# Side-chain changes in a minibinder for proteasome assembly chaperone 3

The starting design is a 75-residue minibinder that rests its second and third helices against strands, loops and a helix of proteasome assembly chaperone 3 from *Rhizoctonia solani*.

Target: METTPTASPFKITSHYTPSDTEGGHHIVSHITHLIDSYFIWVGGTVERPDSLQVPPPQAGGLLADNEANQQDSIPDSRSVEILVAQAMQTGSLAKDFSCAMPTTQISTPALGVPIFRSRDSDESLALSQRLARRFKKQIFLSLDIPVLIKTSGQTSYFMSQVEKHLLVTLRSFNNQ

Starting design: SPNREAYRAIKKQVDEVSRKFRDTRSKREKRRLRRQLRRLAEQLHEVIFSIFLSSEPDFELVIKILPVLVEMMML

This is the structural model for those sequences.
């Protein structure tokens, strides 16, 4: 009577890449790790996790040593998780959601299925196909392009930053 | 669980619409049924996000929903 399975392989990770441009949108993503797949939500935010940076000491805080350059600190993982969850909840755009499957044949593109196309955009489909082929995983990609990005004609630039963000992020999972 | 109840109700509708889709030969009726399937897929996607934002995500339910979404859109 062997009833003790291994621990669940499922986890959720949150990721943040600051914008290269002043006042630009930062890239945020929420990745659910499944057995042979990733479920990815990715979007943009103008918010920063700076509300969770270590504040300077206040009255009686003379015990804090000079921690030079902590003001430029890397956001902690908890503040990133909160920011990403808030960005997911406040997303108001039509959803762009696709699934792509890897293929074993090099010359065959990954099979992709658009699940939502309430706009005439196929941005998630093509990106999910490229990711599925590169990482050899099934990819569910939910893409939330901020309205300001669309209305200001910045979609192509934003998508290039999204792809860079996801390439770096998914590659980091393989190095572990 | 509210998410599991929502899934069961949506899945029942998916099964009904899919059956009608396979049975009809009318091009107009197939277009109408595809629109219904897309609305149901949007509802399943909302259930998935509700799961991900909950304090204890029901990953087993997500695993059940995802193949249904793929199958619906392959019709």
């Amino acid at each position: 009577m062997e009833t003790t399975p291994t621990a669940s392989p499922f986890k959720i990770t949150s990721h943040y890449t600051p914008s290269d441009t002043e006042g630009g949108h930062h890239i945020v993503s929420h990745i659910t790790h499944l057995i042979d797949s990733y479920f990815i939500w990715v979007g943009g935010t103008v918010e920063r996790p700076d509300s969770l940076q270590v504040p300077p000491p206040q009255a009686g805080g003379l015990l804090a040593d000079n921690e030079a350059n902590q003001q430029d600190s890397i956001p902690d993982s908890r503040s990133v998780e909160i920011l990403v969850a808030q960005a997911m909840q406040t997303g108001s755009l039509a959803k762009d959601f696709s699934c792509a499957m890897p293929t074993t044949q090099i010359s065959t593109p990954a099979l992709g299925v658009p699940i939502f196309r309430s706009r005439d955009s196929d941005e998630s489909l093509a990106l999910s196909q490229r990711l599925a082929r590169r990482f050899k995983k099934q990819i569910f990609l939910s893409l939330d392009i901020p309205v300001l990005i669309k209305t200001s004609g910045q979609t192509s630039y934003f998508m290039s930053q999204v792809e860079k963000h996801l390439l770096v992020t998914l590659r980091s999972f393989n190095n572990q | 669980s509210p998410n599991r109840e929502a899934y069961r109700a949506i899945k029942k509708q998916v099964d009904e619409v899919s059956r009608k889709f396979r049975d009809t030969r009318s091009k107009r009726e197939k277009r109408r049924l595809r629109r219904q399937l897309r609305r149901l897929a949007e509802q399943l996607h909302e259930v998935i996000f509700s799961i991900f934002l909950s304090s204890e995500p029901d990953f087993e339910l997500v695993i059940k929903i995802l193949p249904v979404l793929v199958e619906m859109m392959m019709l």

All structures here are computed, and the binding outcomes derive from them rather than from measurement. Each mutant changes one binder residue in the baseline, the best design so far, and is compared with it.

## 1. F52L

Binder Phe52, in helix 2, lies against target His30, Thr32 and Phe39. How does F52L affect the bound state?

Prediction: It is stabilised, and F52L joins the baseline. Leucine keeps those partners and reaches target Ile12, while binder Ala41 meets target Phe116. A smaller aliphatic side chain may fit these strands more comfortably.

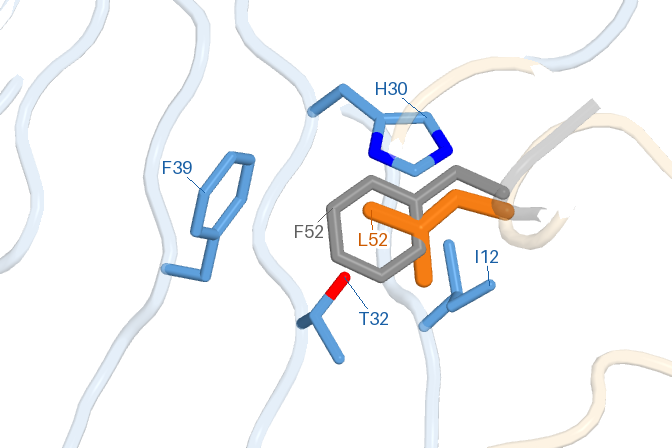
F52L beside target Ile12, His30, Thr32 and Phe39, with the old side chain gray, the new one orange and target residues blue. In every panel, a dashed line is a polar contact in that particular model; some don't hold up in repeat predictions, and the text doesn't count them.

## 2. L53Y

Binder Leu53, in helix 2, touches Ala85, Met88 and Gln89 on the target helix. Does L53Y strengthen or weaken the complex?

Prediction: It weakens it greatly, leaving no reliable binding arrangement. The ring may be too bulky here.

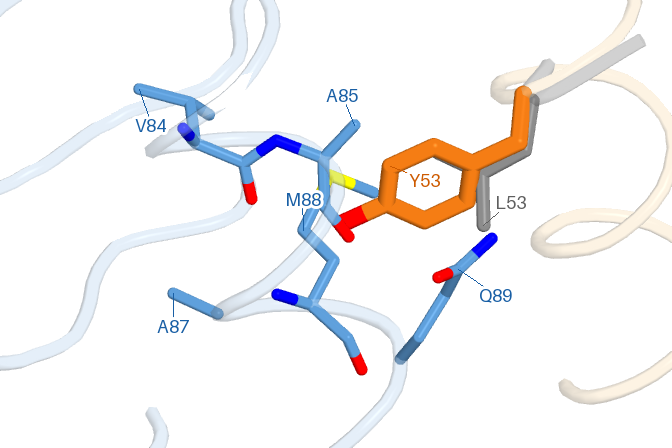
L53Y overlaid on the baseline pose, near target Ala85, Met88 and Gln89.

## 3. P57W

Pro57, in a binder loop, rests on target Ile12. Could P57W boost affinity?

Prediction: No, binding likely falls sharply, and the binder cannot be placed with confidence. The loop may need proline's rigidity or lack room for tryptophan.

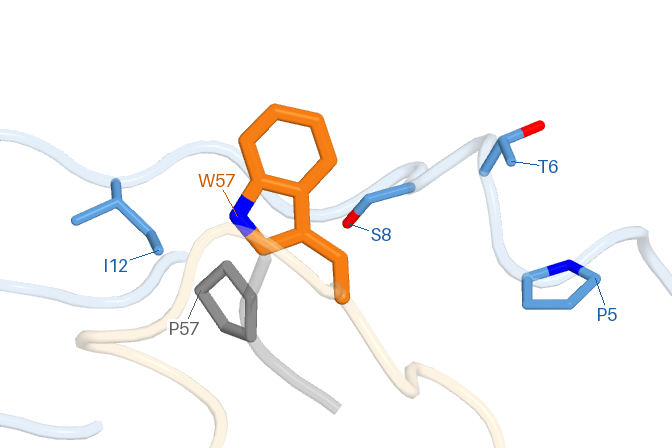
P57W with target Pro5, Thr6, Ser8 and Ile12.

## 4. M73K

Binder Met73, in helix 3, contacts target Ile115. Does M73K do anything to binding?

Prediction: Not really, so the baseline stands. Lysine lies along target Val113, Pro114 and Ile115, its carbon chain probably standing in for methionine.

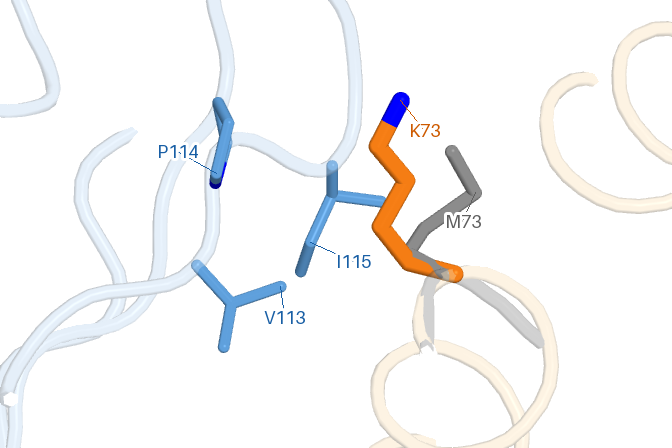
M73K with target Val113, Pro114 and Ile115.

## 5. L69E

Binder Leu69, in helix 3, sits against target Phe97 and Ile115. What is the impact of L69E on the bound state?

Prediction: It is strongly destabilised. Glutamate only grazes those residues, and binder Arg38 and His45 lose hydrogen bonds to the target. A carboxylate probably suits this oily patch poorly.

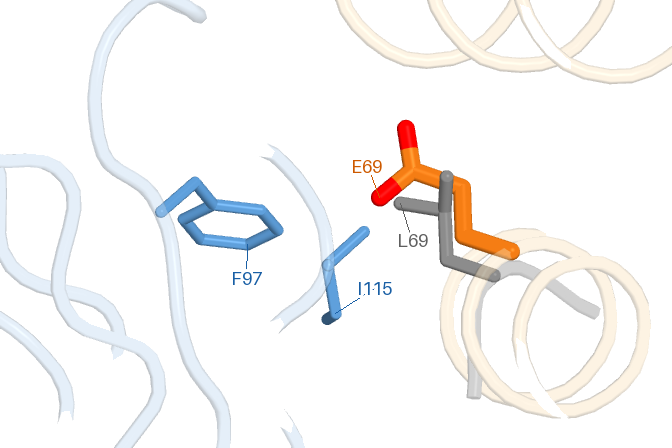
L69E with target Phe97 and Ile115.

## 6. A41L

Binder Ala41, in helix 2, touches target loop residue Phe116. Does A41L tighten or loosen the complex?

Prediction: It loosens it. Leucine finds no lasting contact, binder Arg38 and Glu42 lose target Phe116, and Arg38 loses its hydrogen bond to the backbone of target Arg117. The added bulk may nudge this loop away.

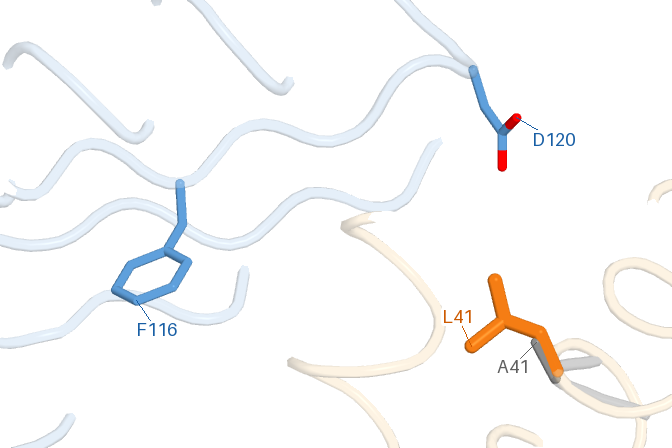
A41L with target Phe116 and Asp120.

## 7. E42P

Binder Glu42, in helix 2, also leans on target Phe116. Could E42P improve binding?

Prediction: No, binding likely stays level, and Glu42 stays. Proline keeps the contact, though binder Arg38 loses its hold on the target loop. Proline often disrupts helices, and the contacts do not explain this tolerance.

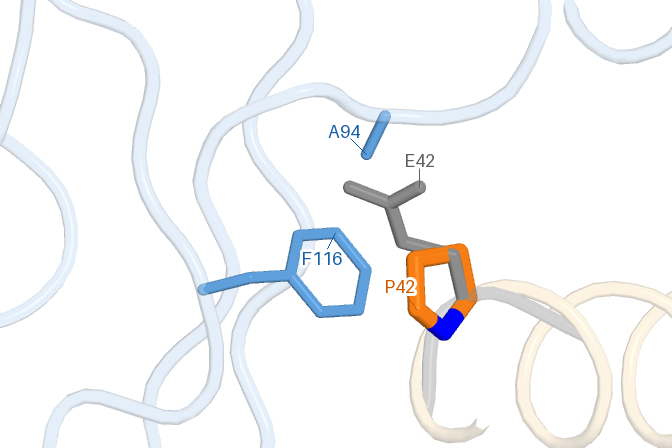
E42P with target Ala94 and Phe116.

## 8. L52I

Binder Leu52 touches target Ile12, His30, Thr32 and Phe39. Does L52I make any difference to binding?

Prediction: Hardly any, and leucine remains. Isoleucine keeps only target His30 and Phe39, suggesting that aliphatic character and size matter more than the exact partners.

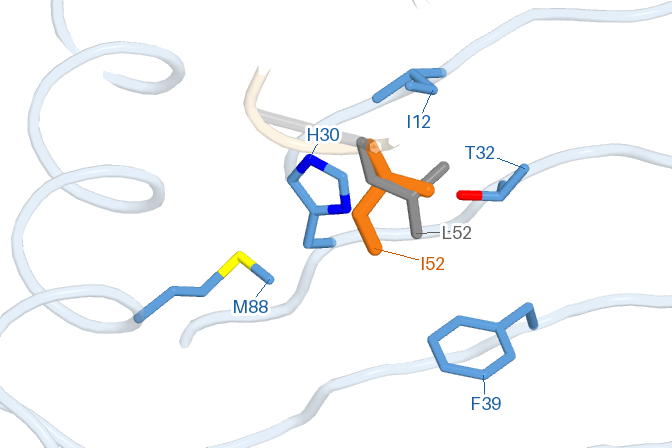
L52I with target Ile12, His30, Thr32 and Phe39.

## 9. L66Q

Binder Leu66, in helix 3, nestles against Phe39 and Phe140 on the target strands. How does the bound state respond to L66Q?

Prediction: It is greatly destabilised. Glutamine keeps target Phe140 but loses Phe39. Burying a polar amide beside these rings is probably costly.

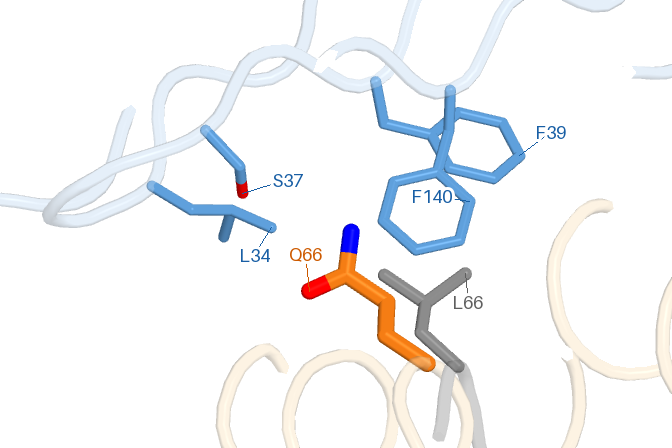
L66Q with target Leu34, Ser37, Phe39 and Phe140.

## 10. F49K

Binder Phe49, in helix 2, sits among target Phe39, Trp41, Met88 and Leu93. Does F49K strengthen or weaken the complex?

Prediction: It strengthens it, and F49K joins F52L in the baseline. Lysine hydrogen-bonds to the backbone of target Met88, Gln89 and Gly91 and lies against Gln89 and Leu93. Its amine probably caps exposed carbonyls where the target helix ends. Other contacts shift too: binder Leu52 gains target Met88, while binder Leu69 leaves target Phe97 and Ile115.

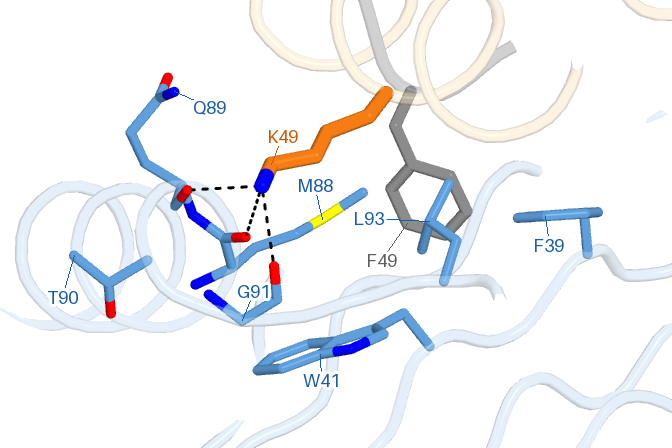
F49K with target Phe39, Trp41, Met88, Gln89, Gly91 and Leu93.

## 11. L53E

Binder Leu53 still rests on target Ala85, Met88 and Gln89. Could L53E raise affinity?

Prediction: No, binding likely drops steeply, and no dependable pose emerges. Glutamate probably brings charge to a surface better covered by a nonpolar group.

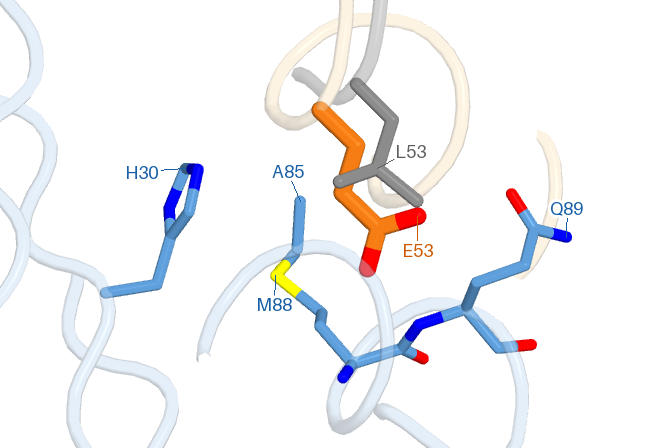
L53E overlaid on the baseline pose, near target Ala85, Met88 and Gln89.

## 12. L52S

Binder Leu52 now contacts target Thr32, Phe39 and Met88. Does L52S affect binding at all?

Prediction: Yes, it weakens it. Serine keeps target Met88 and forms a backbone hydrogen bond with target His30, which apparently cannot repay the lost packing against the strands.

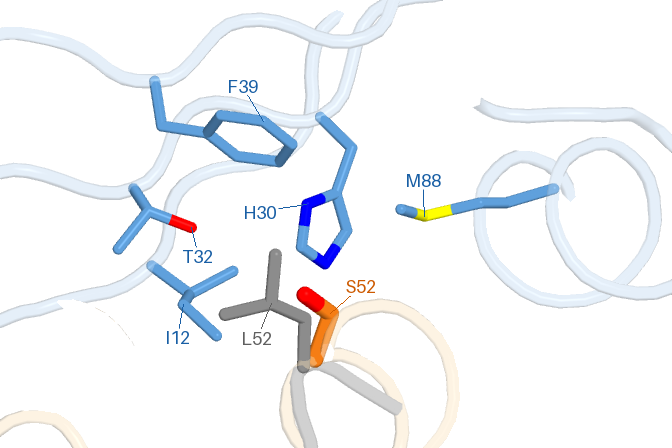
L52S with target His30, Thr32, Phe39 and Met88.

## 13. F59G

Binder Phe59, in helix 3, covers target Phe10, Lys11, Ile12 and Thr32. What does F59G do to the bound state?

Prediction: It destabilises it. Glycine scarcely reaches target Phe10, which binder Ile63 also loses, although binder Pro57 gains it. Losing the ring's broad surface is the likely cost.

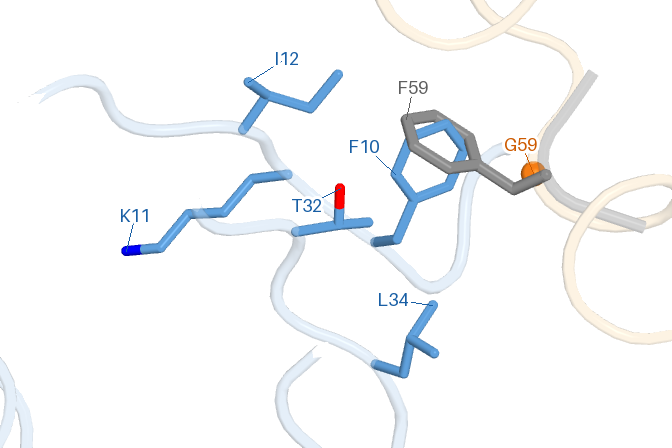
F59G with target Phe10, Lys11, Ile12 and Thr32.

## 14. L52G

Binder Leu52 bridges target Thr32 and Phe39 in the strands and Met88 in the helix. Is the complex stronger or weaker with L52G?

Prediction: Much weaker, with no trustworthy placement of the binder. Glycine probably leaves a gap and may loosen helix 2.

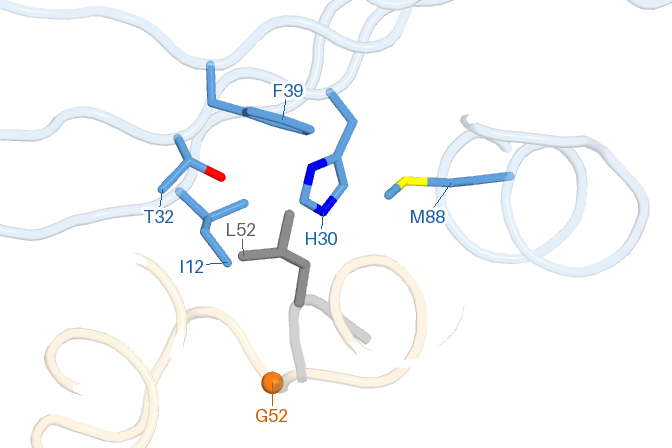
L52G overlaid on the baseline pose, near target Thr32, Phe39 and Met88.

## 15. L53K

Binder Leu53 faces target Ala85, Met88 and Gln89. Could L53K boost binding?

Prediction: No, it likely reduces it severely, and the pose is uncertain. With tyrosine and both charges disfavoured, this site seems to need a compact nonpolar side chain.

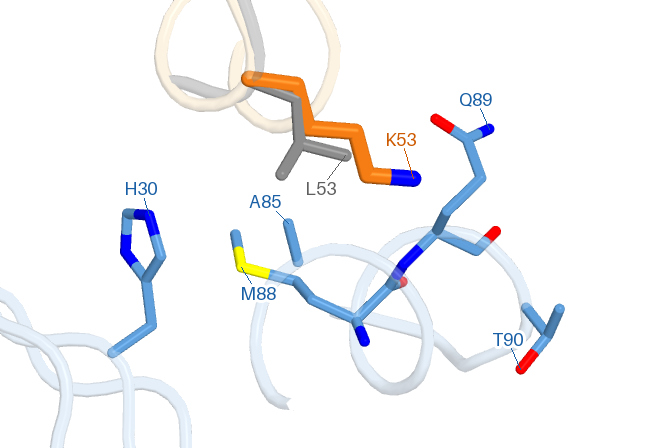
L53K overlaid on the baseline pose, near target Ala85, Met88 and Gln89.

## 16. F59Y

Binder Phe59 lies across target Phe10, Lys11, Ile12 and Thr32. Does F59Y alter binding?

Prediction: Not really, so Phe59 stays. Tyrosine keeps the same partners, suggesting that the ring does the work and the hydroxyl adds little.

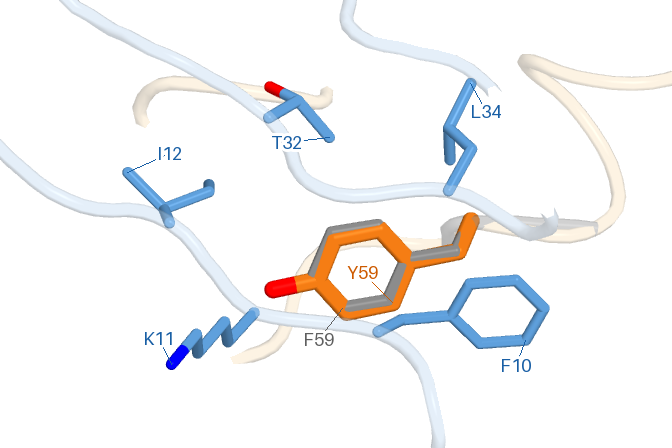
F59Y with target Phe10, Lys11, Ile12 and Thr32.

## 17. H45S

Binder His45, in helix 2, touches target Leu93, Ala94 and Phe97. How would you characterise the effect of H45S on the bound state?

Prediction: The bound state is essentially unaltered, and His45 is kept. Serine touches target Phe116 instead, so histidine's contacts seem dispensable.

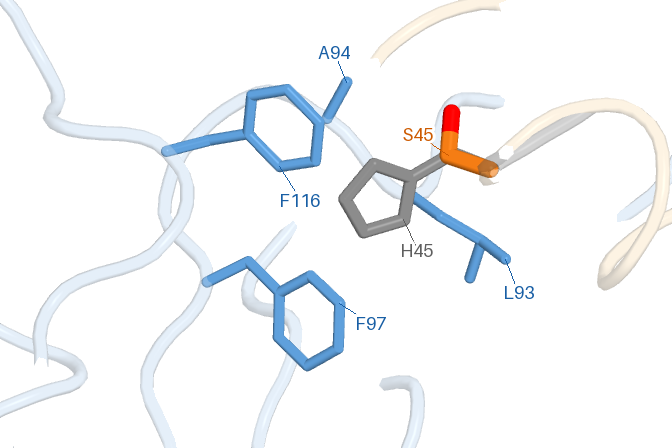
H45S with target Leu93, Ala94, Phe97 and Phe116.

## 18. K49Y

Binder Lys49 hydrogen-bonds to the backbone of target Met88, Gln89 and Gly91. Does K49Y strengthen or weaken the complex?

Prediction: It weakens it greatly. Tyrosine touches target Phe39, Trp41, Met88 and Leu93, as phenylalanine did, but the hydrogen bonds vanish and binder Ile48, Leu52 and Leu53 lose some packing. Aromatic contact apparently cannot replace lysine's backbone bonds.

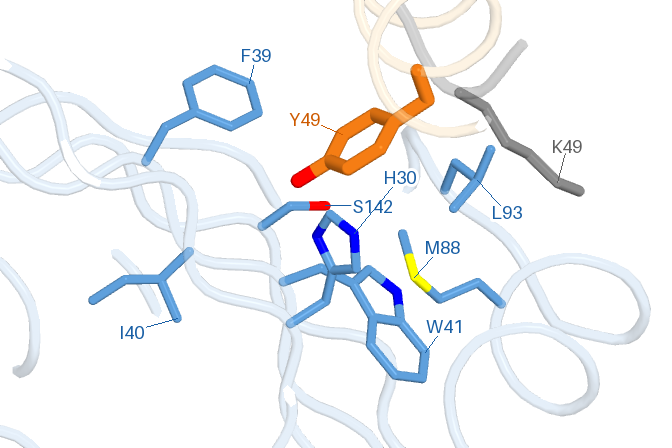
K49Y with target Phe39, Trp41, Met88 and Leu93.

## The final design and what the target wants

The best design carries F52L and F49K. It is predicted to bind far better than the start, with a confidently modelled interface.

Final design: SPNREAYRAIKKQVDEVSRKFRDTRSKREKRRLRRQLRRLAEQLHEVIKSILLSSEPDFELVIKILPVLVEMMML

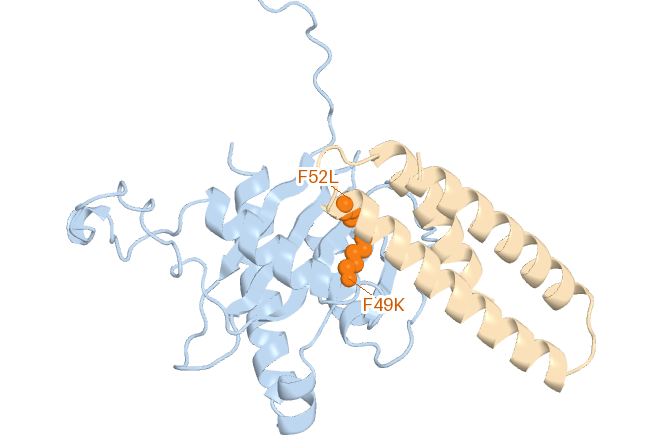
The final complex, with the target pale blue, the binder pale orange and the F52L and F49K side chains as orange spheres.

The predictions favour a hydrophobic face over the target strands. On the binder, that means leucine or isoleucine at 52 near target Phe39, leucine at 66 against target Phe39 and Phe140, and an aromatic ring at 59 over target Phe10 and Ile12. At the target helix, they favour binder Leu53 for packing and Lys49 for hydrogen bonds to the backbone.

They disfavour aromatics at binder position 49, serine or glycine at 52, charge or a bulky ring at 53, glycine at 59 and glutamine at 66. Ala41, Pro57 and Leu69 are also worth keeping in the binder, though each is compared with only one alternative. Positions 42, 45 and 73 tolerate the changes tried, with no predicted gain.